The binder covers a surface of the rRNA maturation RNase YbeY, from Candidatus Giovannonibacteria, formed by several strands, a helical segment and adjoining loops. Hydrophobic side chains lie there alongside polar and charged ones. The structures and binding effects described here are computed predictions rather than measurements.

Target sequence: MLSIVKISKAKIPRFPYHAMMEKVLGGKYDLEVIFATPAMIKKIYRKNTNVLSFNLSGAQGQIFLEPNLIKKEAPLYNRSFRDHLWALYVHGLLHLQGFTHSRGMEIMEKKLCRGI

Starting minibinder, 93 residues: SNISEEELIKKVKKLMRKARKKAEKAYKKNPNMSEEEAKEIVKEIGGEVVKELKALGLNEDKKQIAFIVMIQGVAGFPRPFKKFMLIFFLNNF

Co-folded model of the target and the binder:
């Protein structure tokens, strides 16, 4: 099950969030995606960041995305806001799946982001 | 307070579990509740959690630990409460 919680006022791009979550984590995973403010992220992490994820159990997790920072960063990655947000969402899913940041993770992110 | 991090995490999880059960009972009684009804329930239930935790006199590091565990605990709440619980905790803790 996927739950989207919009705390941020930013306009959130439409994507197949649920379908990608099922593809990466399986159909029995419970995921909450929070589009957060900088204030919320700083209370969690002590500094602003674009994405945080928490694996709450083997079948439950949370992804926090901070859209204002994502939008600001997107040109550094030669991406639109839309594409950068999607890349970071996929990155969050792979982190919950147990991938560490690595060459294999970069290759998988490119595969999952193609055609979006 | 002299509460250890381990005992704090256990206490916050227990408080959030109790809060979730109250939210589930309220949702079962009124599954079509309005936003205003949901906000009132959140104010009551979230207020109890915040009050209990503030009474511990937590330092900033322990407040952060408690906040993280609180927002993790929202993941199990009925849908009409999730956003309002997160906002309530952000604004009141």
């Amino acid at each position: 099950m996927l739950s989207i919680v919009k705390i941020s006022k930013a306009k959130i791009p439409r994507f197949p969030y649920h379908a990608m979550m099922e593809k990466v984590l399986g159909g029995k995973y419970d995921l909450e995606v929070i589009f957060a403010t900088p204030a919320m992220i700083k209370k969690i992490y002590r500094k602003n960041t674009n994405v945080l994820s928490f694996n709450l159990s083997g079948a439950q997790g949370q992804i926090f995305l901070e859209p204002n920072l994502i939008k600001k960063e997107a040109p550094l990655y030669n991406r639109s806001f839309r594409d950068h947000l999607w890349a970071l969402y996929v990155h969050g899913l792979l982190h919950l799946q147990g991938f560490t940041h690595s060459r294999g993770m970069e290759i998988m992110e490119k595969k999952l982001c193609r055609g979006i | 307070s002299n509460i250890s991090e381990e005992e704090l995490i256990k206490k916050v999880k227990k408080l959030m579990r109790k809060a979730r059960k109250k939210a589930e009972k309220a949702y079962k009684k009124n599954p079509n509740m309005s936003e205003e009804e949901a906000k009132e329930i959140v104010k009551e239930i979230g207020g109890e959690v915040v009050k209990e935790l503030k009474a511990l006199g937590l330092n900033e590091d322990k407040k952060q630990i408690a906040f993280i565990v609180m927002i993790q605990g929202v993941a199990g709440f009925p849908r009409p409460f999730k956003k309002f619980m997160l906002i309530f905790f952000l604004n009141n803790f």

The binder meets this surface with its third and fourth helices. Each design makes one or more swaps in the current lead, which is initially the starting sequence and is replaced only by a design predicted to bind better.

The first design, L90Y, changes a helix 4 leucine that rests against target Met40 and Lys43 and forms a backbone hydrogen bond with the latter. The binder ends up with far worse predicted binding. Tyr90 keeps these contacts, reaches target Ala39 and hydrogen-bonds to target Thr37, but binder Ile71, Ala75 and Lys82 each lose a contact. The larger ring may gain its local interactions at the expense of the wider fit.

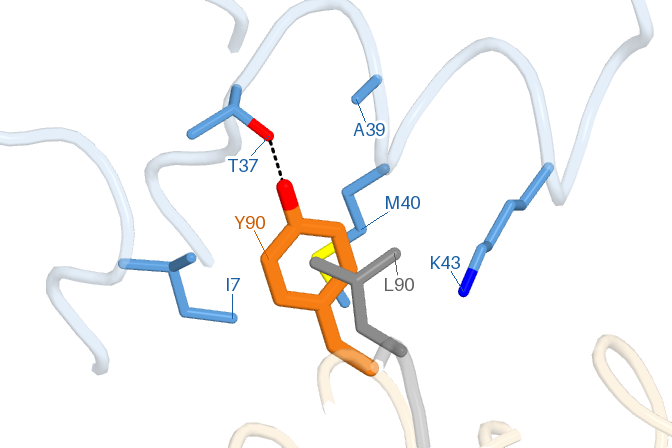
L90Y, with the old side chain in gray, the new one in orange, and target residues including Thr37, Met40 and Lys43 in blue. These views use one predicted model apiece and draw its polar contacts as dashes; the description keeps to bonds found in a majority of the models.

Q64L replaces a helix 3 glutamine that hydrogen-bonds to target Arg46 and the backbone of target Ile44. This variant is dropped, as it is predicted to bind far worse. Leu64 touches both residues, but its side chain cannot form hydrogen bonds, which probably accounts for the loss.

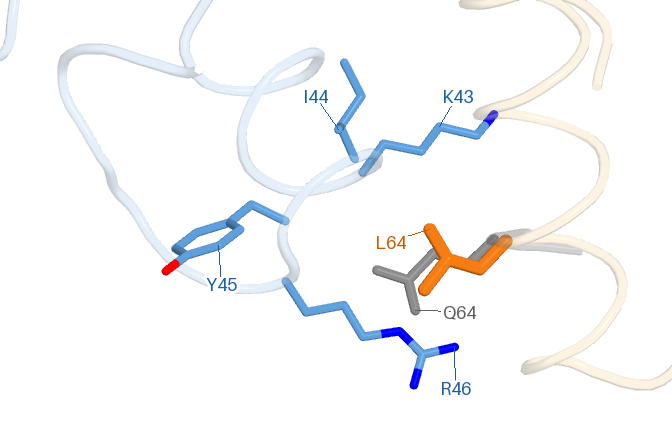
Q64L beside target Ile44 and Arg46.

L90G removes the binder side chain that lies against target Met40 and Lys43. In short, worse binding is expected. Gly90 retains only the backbone bond to Lys43, and binder Leu86 also loses Met40. Reduced burial and glycine's low helix propensity are both plausible causes.

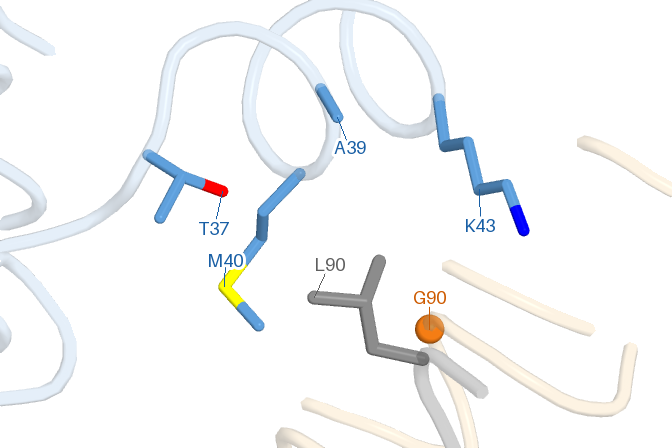
L90G near target Met40 and Lys43.

D61Q/Q64F/I68F/I71W alters much of helix 3, where Asp61 forms a salt bridge with target Arg46, Gln64 supplies hydrogen bonds, and the isoleucines cover target Ile44, Phe54 and Phe64. Owing to these swaps, the modelled complex weakens greatly. No reliable binding arrangement emerges. Crowding by three aromatic side chains and the loss of polar interactions could both contribute, but their effects cannot be separated.

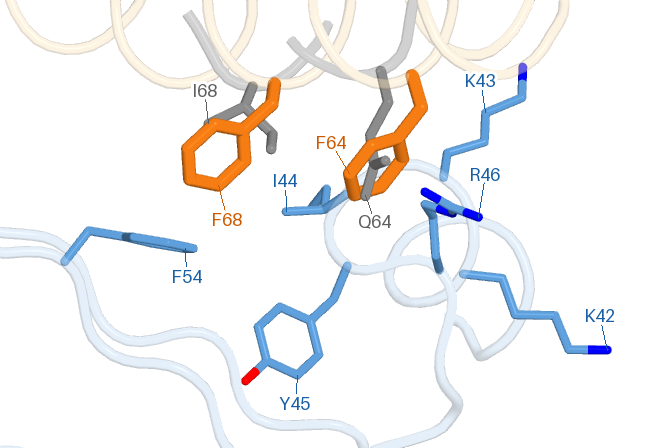
Q64F and I68F with target Ile44, Arg46 and Phe54.

F67S exchanges a helix 3 ring that lies across target Lys43 and Ile44 for a small polar group. Prediction places this design below the current lead. Ser67 only grazes those residues, and binder Leu90 loses its backbone bond to Lys43, suggesting that the ring helps seat the binder on the target helix.

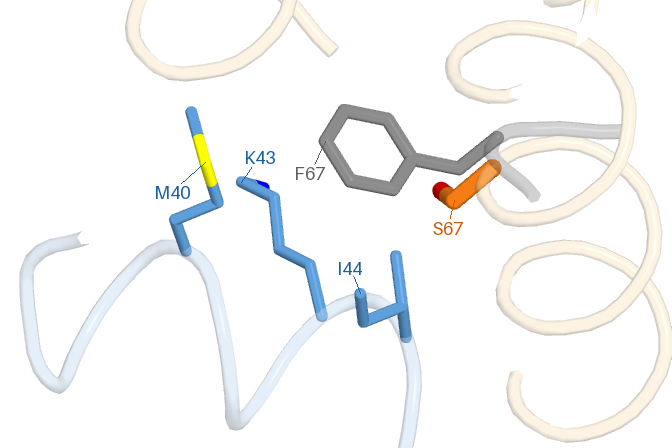
F67S facing target Lys43 and Ile44.

I68M changes a helix 3 isoleucine in contact with target Ile44 and Phe54. The binder is predicted to end up binding about as well as before, and the swap is not kept. Met68 touches only Phe54, while binder Gln64 picks up packing against Ile44. Small adjustments nearby may compensate for the change in shape.

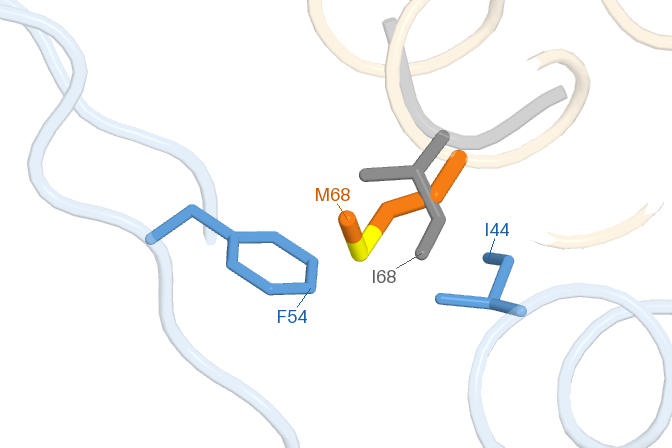
I68M with target Ile44 and Phe54.

Q72Y puts an aromatic ring in place of the helix 3 glutamine that leans on target Leu56. The variant is discarded, with far worse computed binding. Its placement on the target is too uncertain for contacts to explain the result.

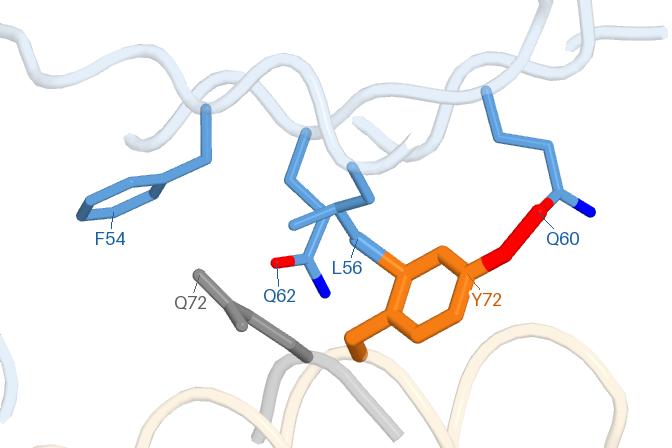
Q72Y near target Phe54, Leu56 and Gln62.

I68T/Q72F/A75H/L90F spans both interface helices. Beforehand, binder Ile68 touches target Ile44 and Phe54, Gln72 touches target Leu56, Ala75 touches target Gln62, and Leu90 touches target Met40 and Lys43. The prediction, in brief, is much weaker binding. Yet Thr68 hydrogen-bonds to the target's Ile44 backbone, His75 bonds to target Glu32, and both phenylalanines extend their packing. Binder Ile71 loses target Ile44, perhaps reflecting a poorer overall fit, though no single swap can be blamed.

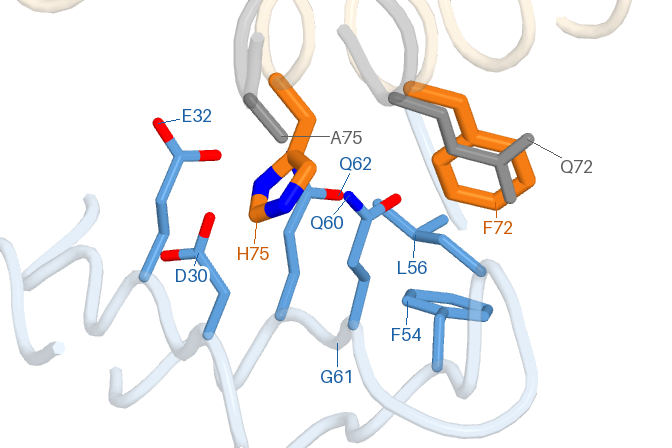
A75H and Q72F among target Glu32, Phe54, Leu56 and Gln60.

Q64D shortens and charges the binder side chain that bonds to target Arg46 and the Ile44 backbone. With this swap, the predicted complex weakens. Asp64 makes neither bond and only brushes target Lys43 and Arg46. A complementary charge apparently cannot replace glutamine's reach and its ability to donate a hydrogen bond.

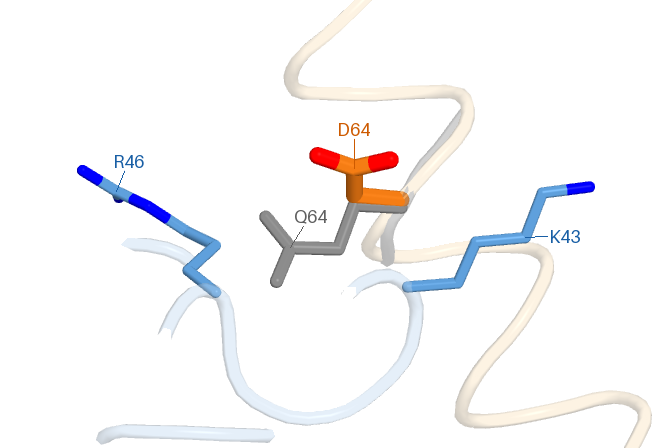
Q64D near target Lys43 and Arg46, with the old binder superimposed on the new pose.

F67Q substitutes an amide for the binder ring covering target Lys43 and Ile44. Modelling puts it far below the current lead. Gln67 still meets Lys43 but not Ile44, and binder Gln64 loses its bond to the Ile44 backbone. Together with F67S, this suggests a need for hydrophobic cover over Ile44.

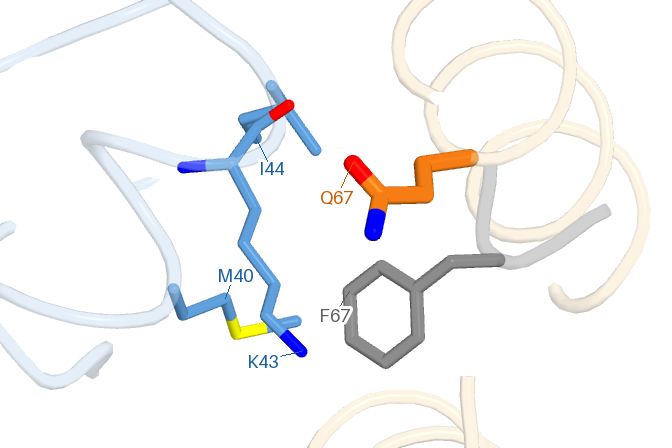
F67Q opposite target Met40, Lys43 and Ile44.

K82R changes a helix 4 lysine that runs along target Ser3 and Val5 and forms a salt bridge with target Glu32. The binder comes out worse in predicted affinity. Arg82 makes only marginal contact with Ser3 and Glu32. Although the charge is conserved, the broad guanidinium group seems to fit less well than lysine's compact tip.

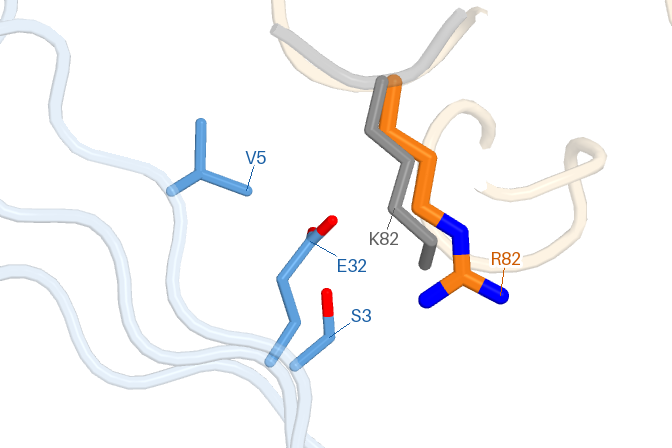
K82R with target Ser3, Val5 and Glu32.

L90I moves the branch point of the binder side chain that meets target Met40 and Lys43. This variant is set aside, since it is expected to bind worse. Ile90 keeps Met40 and the backbone bond but no longer packs against Lys43. As glycine and tyrosine also fare poorly, leucine's particular shape appears to matter.

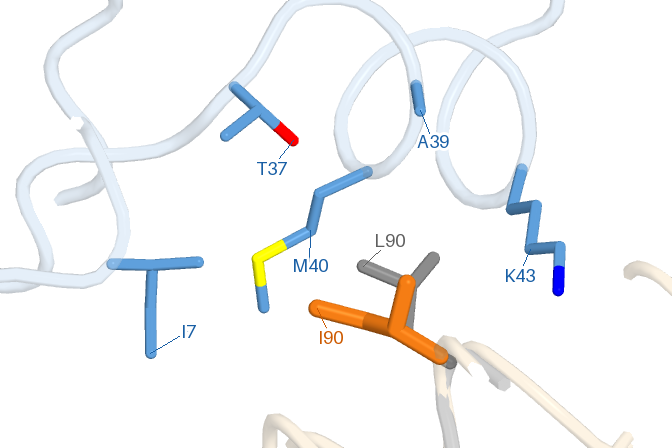
L90I beside target Ala39, Met40 and Lys43.

Q72I introduces a branched hydrophobic residue where the binder's glutamine touches target Leu56. Put briefly, predicted binding is far worse. As with tyrosine here, no dependable pose is obtained, so the cause is unresolved. A neighboring target leucine is evidently not enough to make a hydrophobic swap favorable.

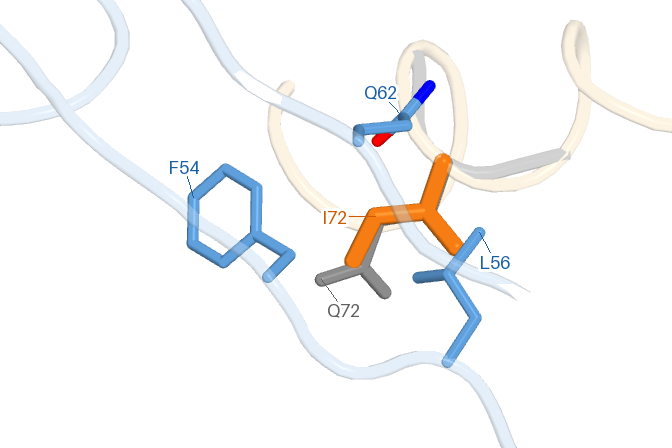
Q72I near target Phe54, Leu56 and Gln62, with the variant superimposed on the earlier design's pose.

L86Y replaces a helix 4 leucine nestled against target Ile7, Ile34 and Met40. Owing to this swap, the modelled complex strengthens, and the design becomes the current lead. Tyr86 contacts target Val5, Glu32, Ile34 and Met40 and hydrogen-bonds to target Glu32 and Gln62. Tyrosine probably suits this mixed patch because its ring preserves hydrophobic packing while its hydroxyl reaches polar partners.

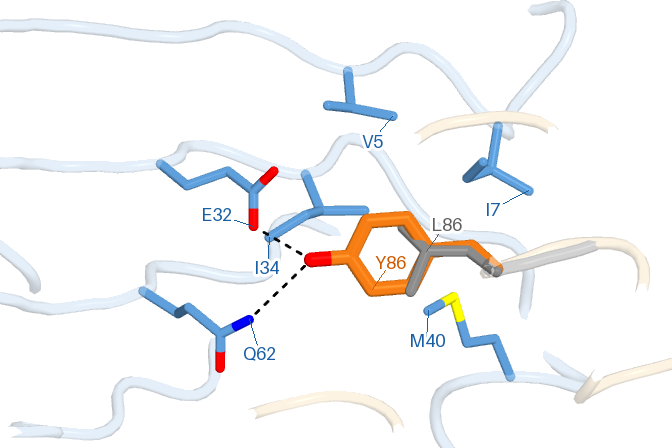
L86Y among target Val5, Glu32, Ile34, Met40 and Gln62, with the old binder superimposed on the new pose.

E5Y/D61Y/Q64E/K83I is built on the L86Y lead. Binder Glu5, in helix 1, has no consistent target contact, Asp61 and Gln64 engage target Arg46, and Lys83 touches target Val5. The calculation places this design well below the current lead. Ile83 keeps Val5, but the other new residues make no lasting contact, and the binder shifts, with its Phe67 and Ile68 leaving target Ile44. Losing the hold on Arg46 is a plausible cause, although the swaps are not tested separately.

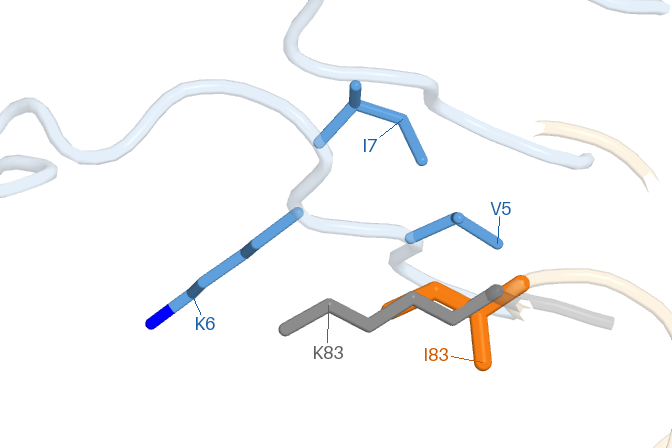
K83I beside target Val5, Lys6 and Ile7.

I71V trims a helix 3 residue that, in the current lead, touches target Phe64 and forms a backbone hydrogen bond with target Gln62. The binder ends up with better predicted binding, and the swap is carried forward with L86Y. Val71 retains both interactions and also meets target Ile44. The smaller side chain may let the helix settle more closely.

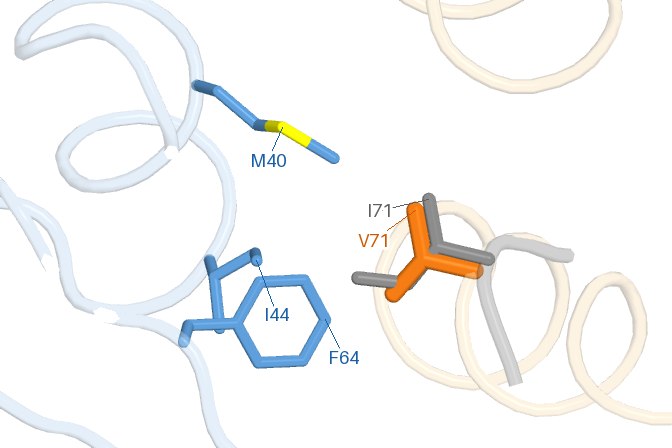
I71V with target Met40, Ile44 and Phe64.

V42G removes a helix 2 side chain that has no persistent contact with the target. The variant shows neither gain nor loss in predicted binding and is not adopted. Gly42 likewise stays out of the interface, which probably explains the result, although binder Lys83 gains a bond to the backbone of target Lys6.

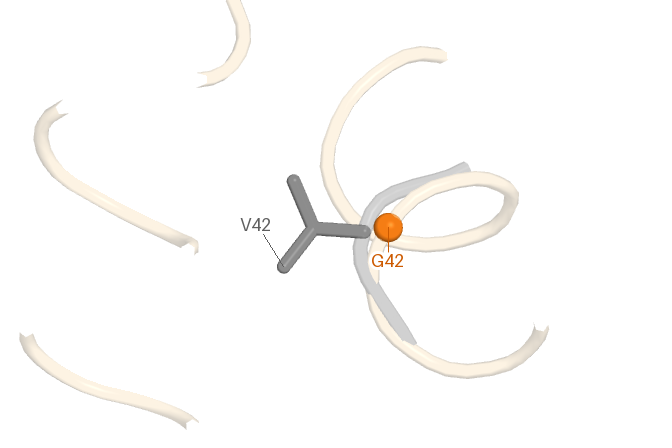
V42G, with no target residue near enough to be shown.

G46A/V69H/R79Q/I87L changes binder Gly46 and Val69, which lack stable target contacts, and two helix 4 residues. In the current lead, Arg79 touches target Ser3 and bonds to the backbone of target Leu2, while Ile87 rests on target Ile7. In short, better binding is predicted, and all four swaps are kept. Gln79 hydrogen-bonds to target Ser3 and the Ile4 backbone, Leu87 keeps Ile7, and Ala46 and His69 remain without regular target partners. Binder Ile68 and Lys83 lose their packing on target Phe54 and Val5, respectively. An amide that both donates and accepts hydrogen bonds may suit the target strand, but the gain can be assigned only to the group.

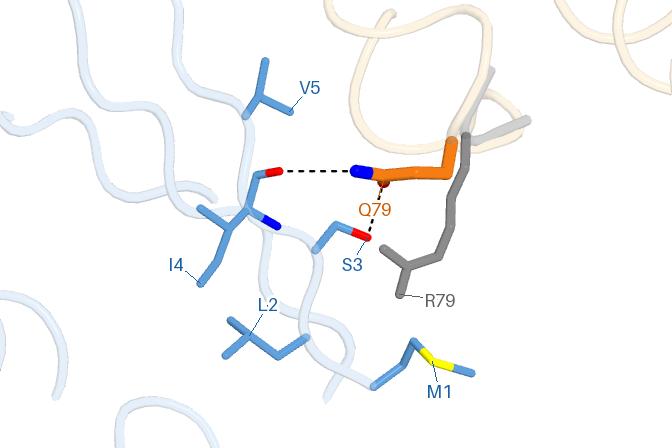
R79Q alongside target Leu2, Ser3 and Ile4.

The best design overall carries G46A/V69H/I71V/R79Q/L86Y/I87L and is predicted to bind far better than the starting binder, with a confidently modelled interface.

Final sequence: SNISEEELIKKVKKLMRKARKKAEKAYKKNPNMSEEEAKEIVKEIAGEVVKELKALGLNEDKKQIAFIHMVQGVAGFPQPFKKFMYLFFLNNF

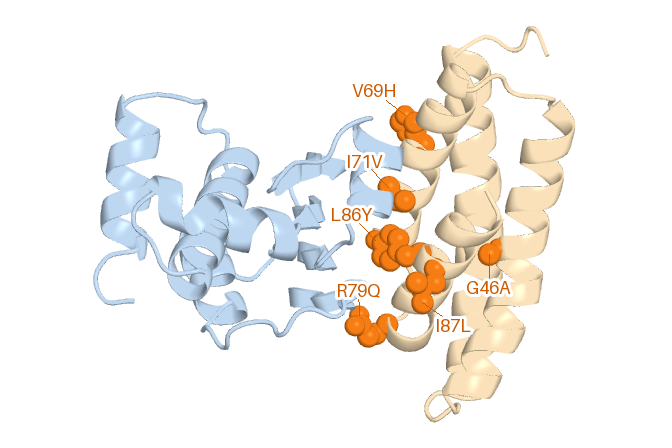
The final complex, with the target in pale blue, the binder in pale orange and side chains that differ from the start as orange spheres.

The predictions favor a closely fitted hydrophobic center bordered by specific polar contacts. On binder helix 3, this means Phe67, isoleucine or methionine at 68, and a compact valine at 71, gathered around target Ile44. Binder Asp61 and Gln64 hold target Arg46, with glutamine preferred at 64 over both leucine and aspartate. Binder Gln72 is best left beside target Phe54 and Leu56, and Ala75 lies against target Gln62.

On binder helix 4, the favored residues are lysine at 82 for target Glu32, tyrosine at 86 for combined packing and hydrogen bonding, and leucine at 90 against target Met40. Binder Gln79 and Leu87 fit the target's N-terminal segment, though their support comes only from a combined design. The predictions argue against polar replacements at 67, tyrosine or isoleucine at 72, giving up the bonds to target Arg46, and adding several bulky residues together. Even the conservative swaps K82R and L90I lower predicted affinity, so shape appears to matter here as well as chemical class.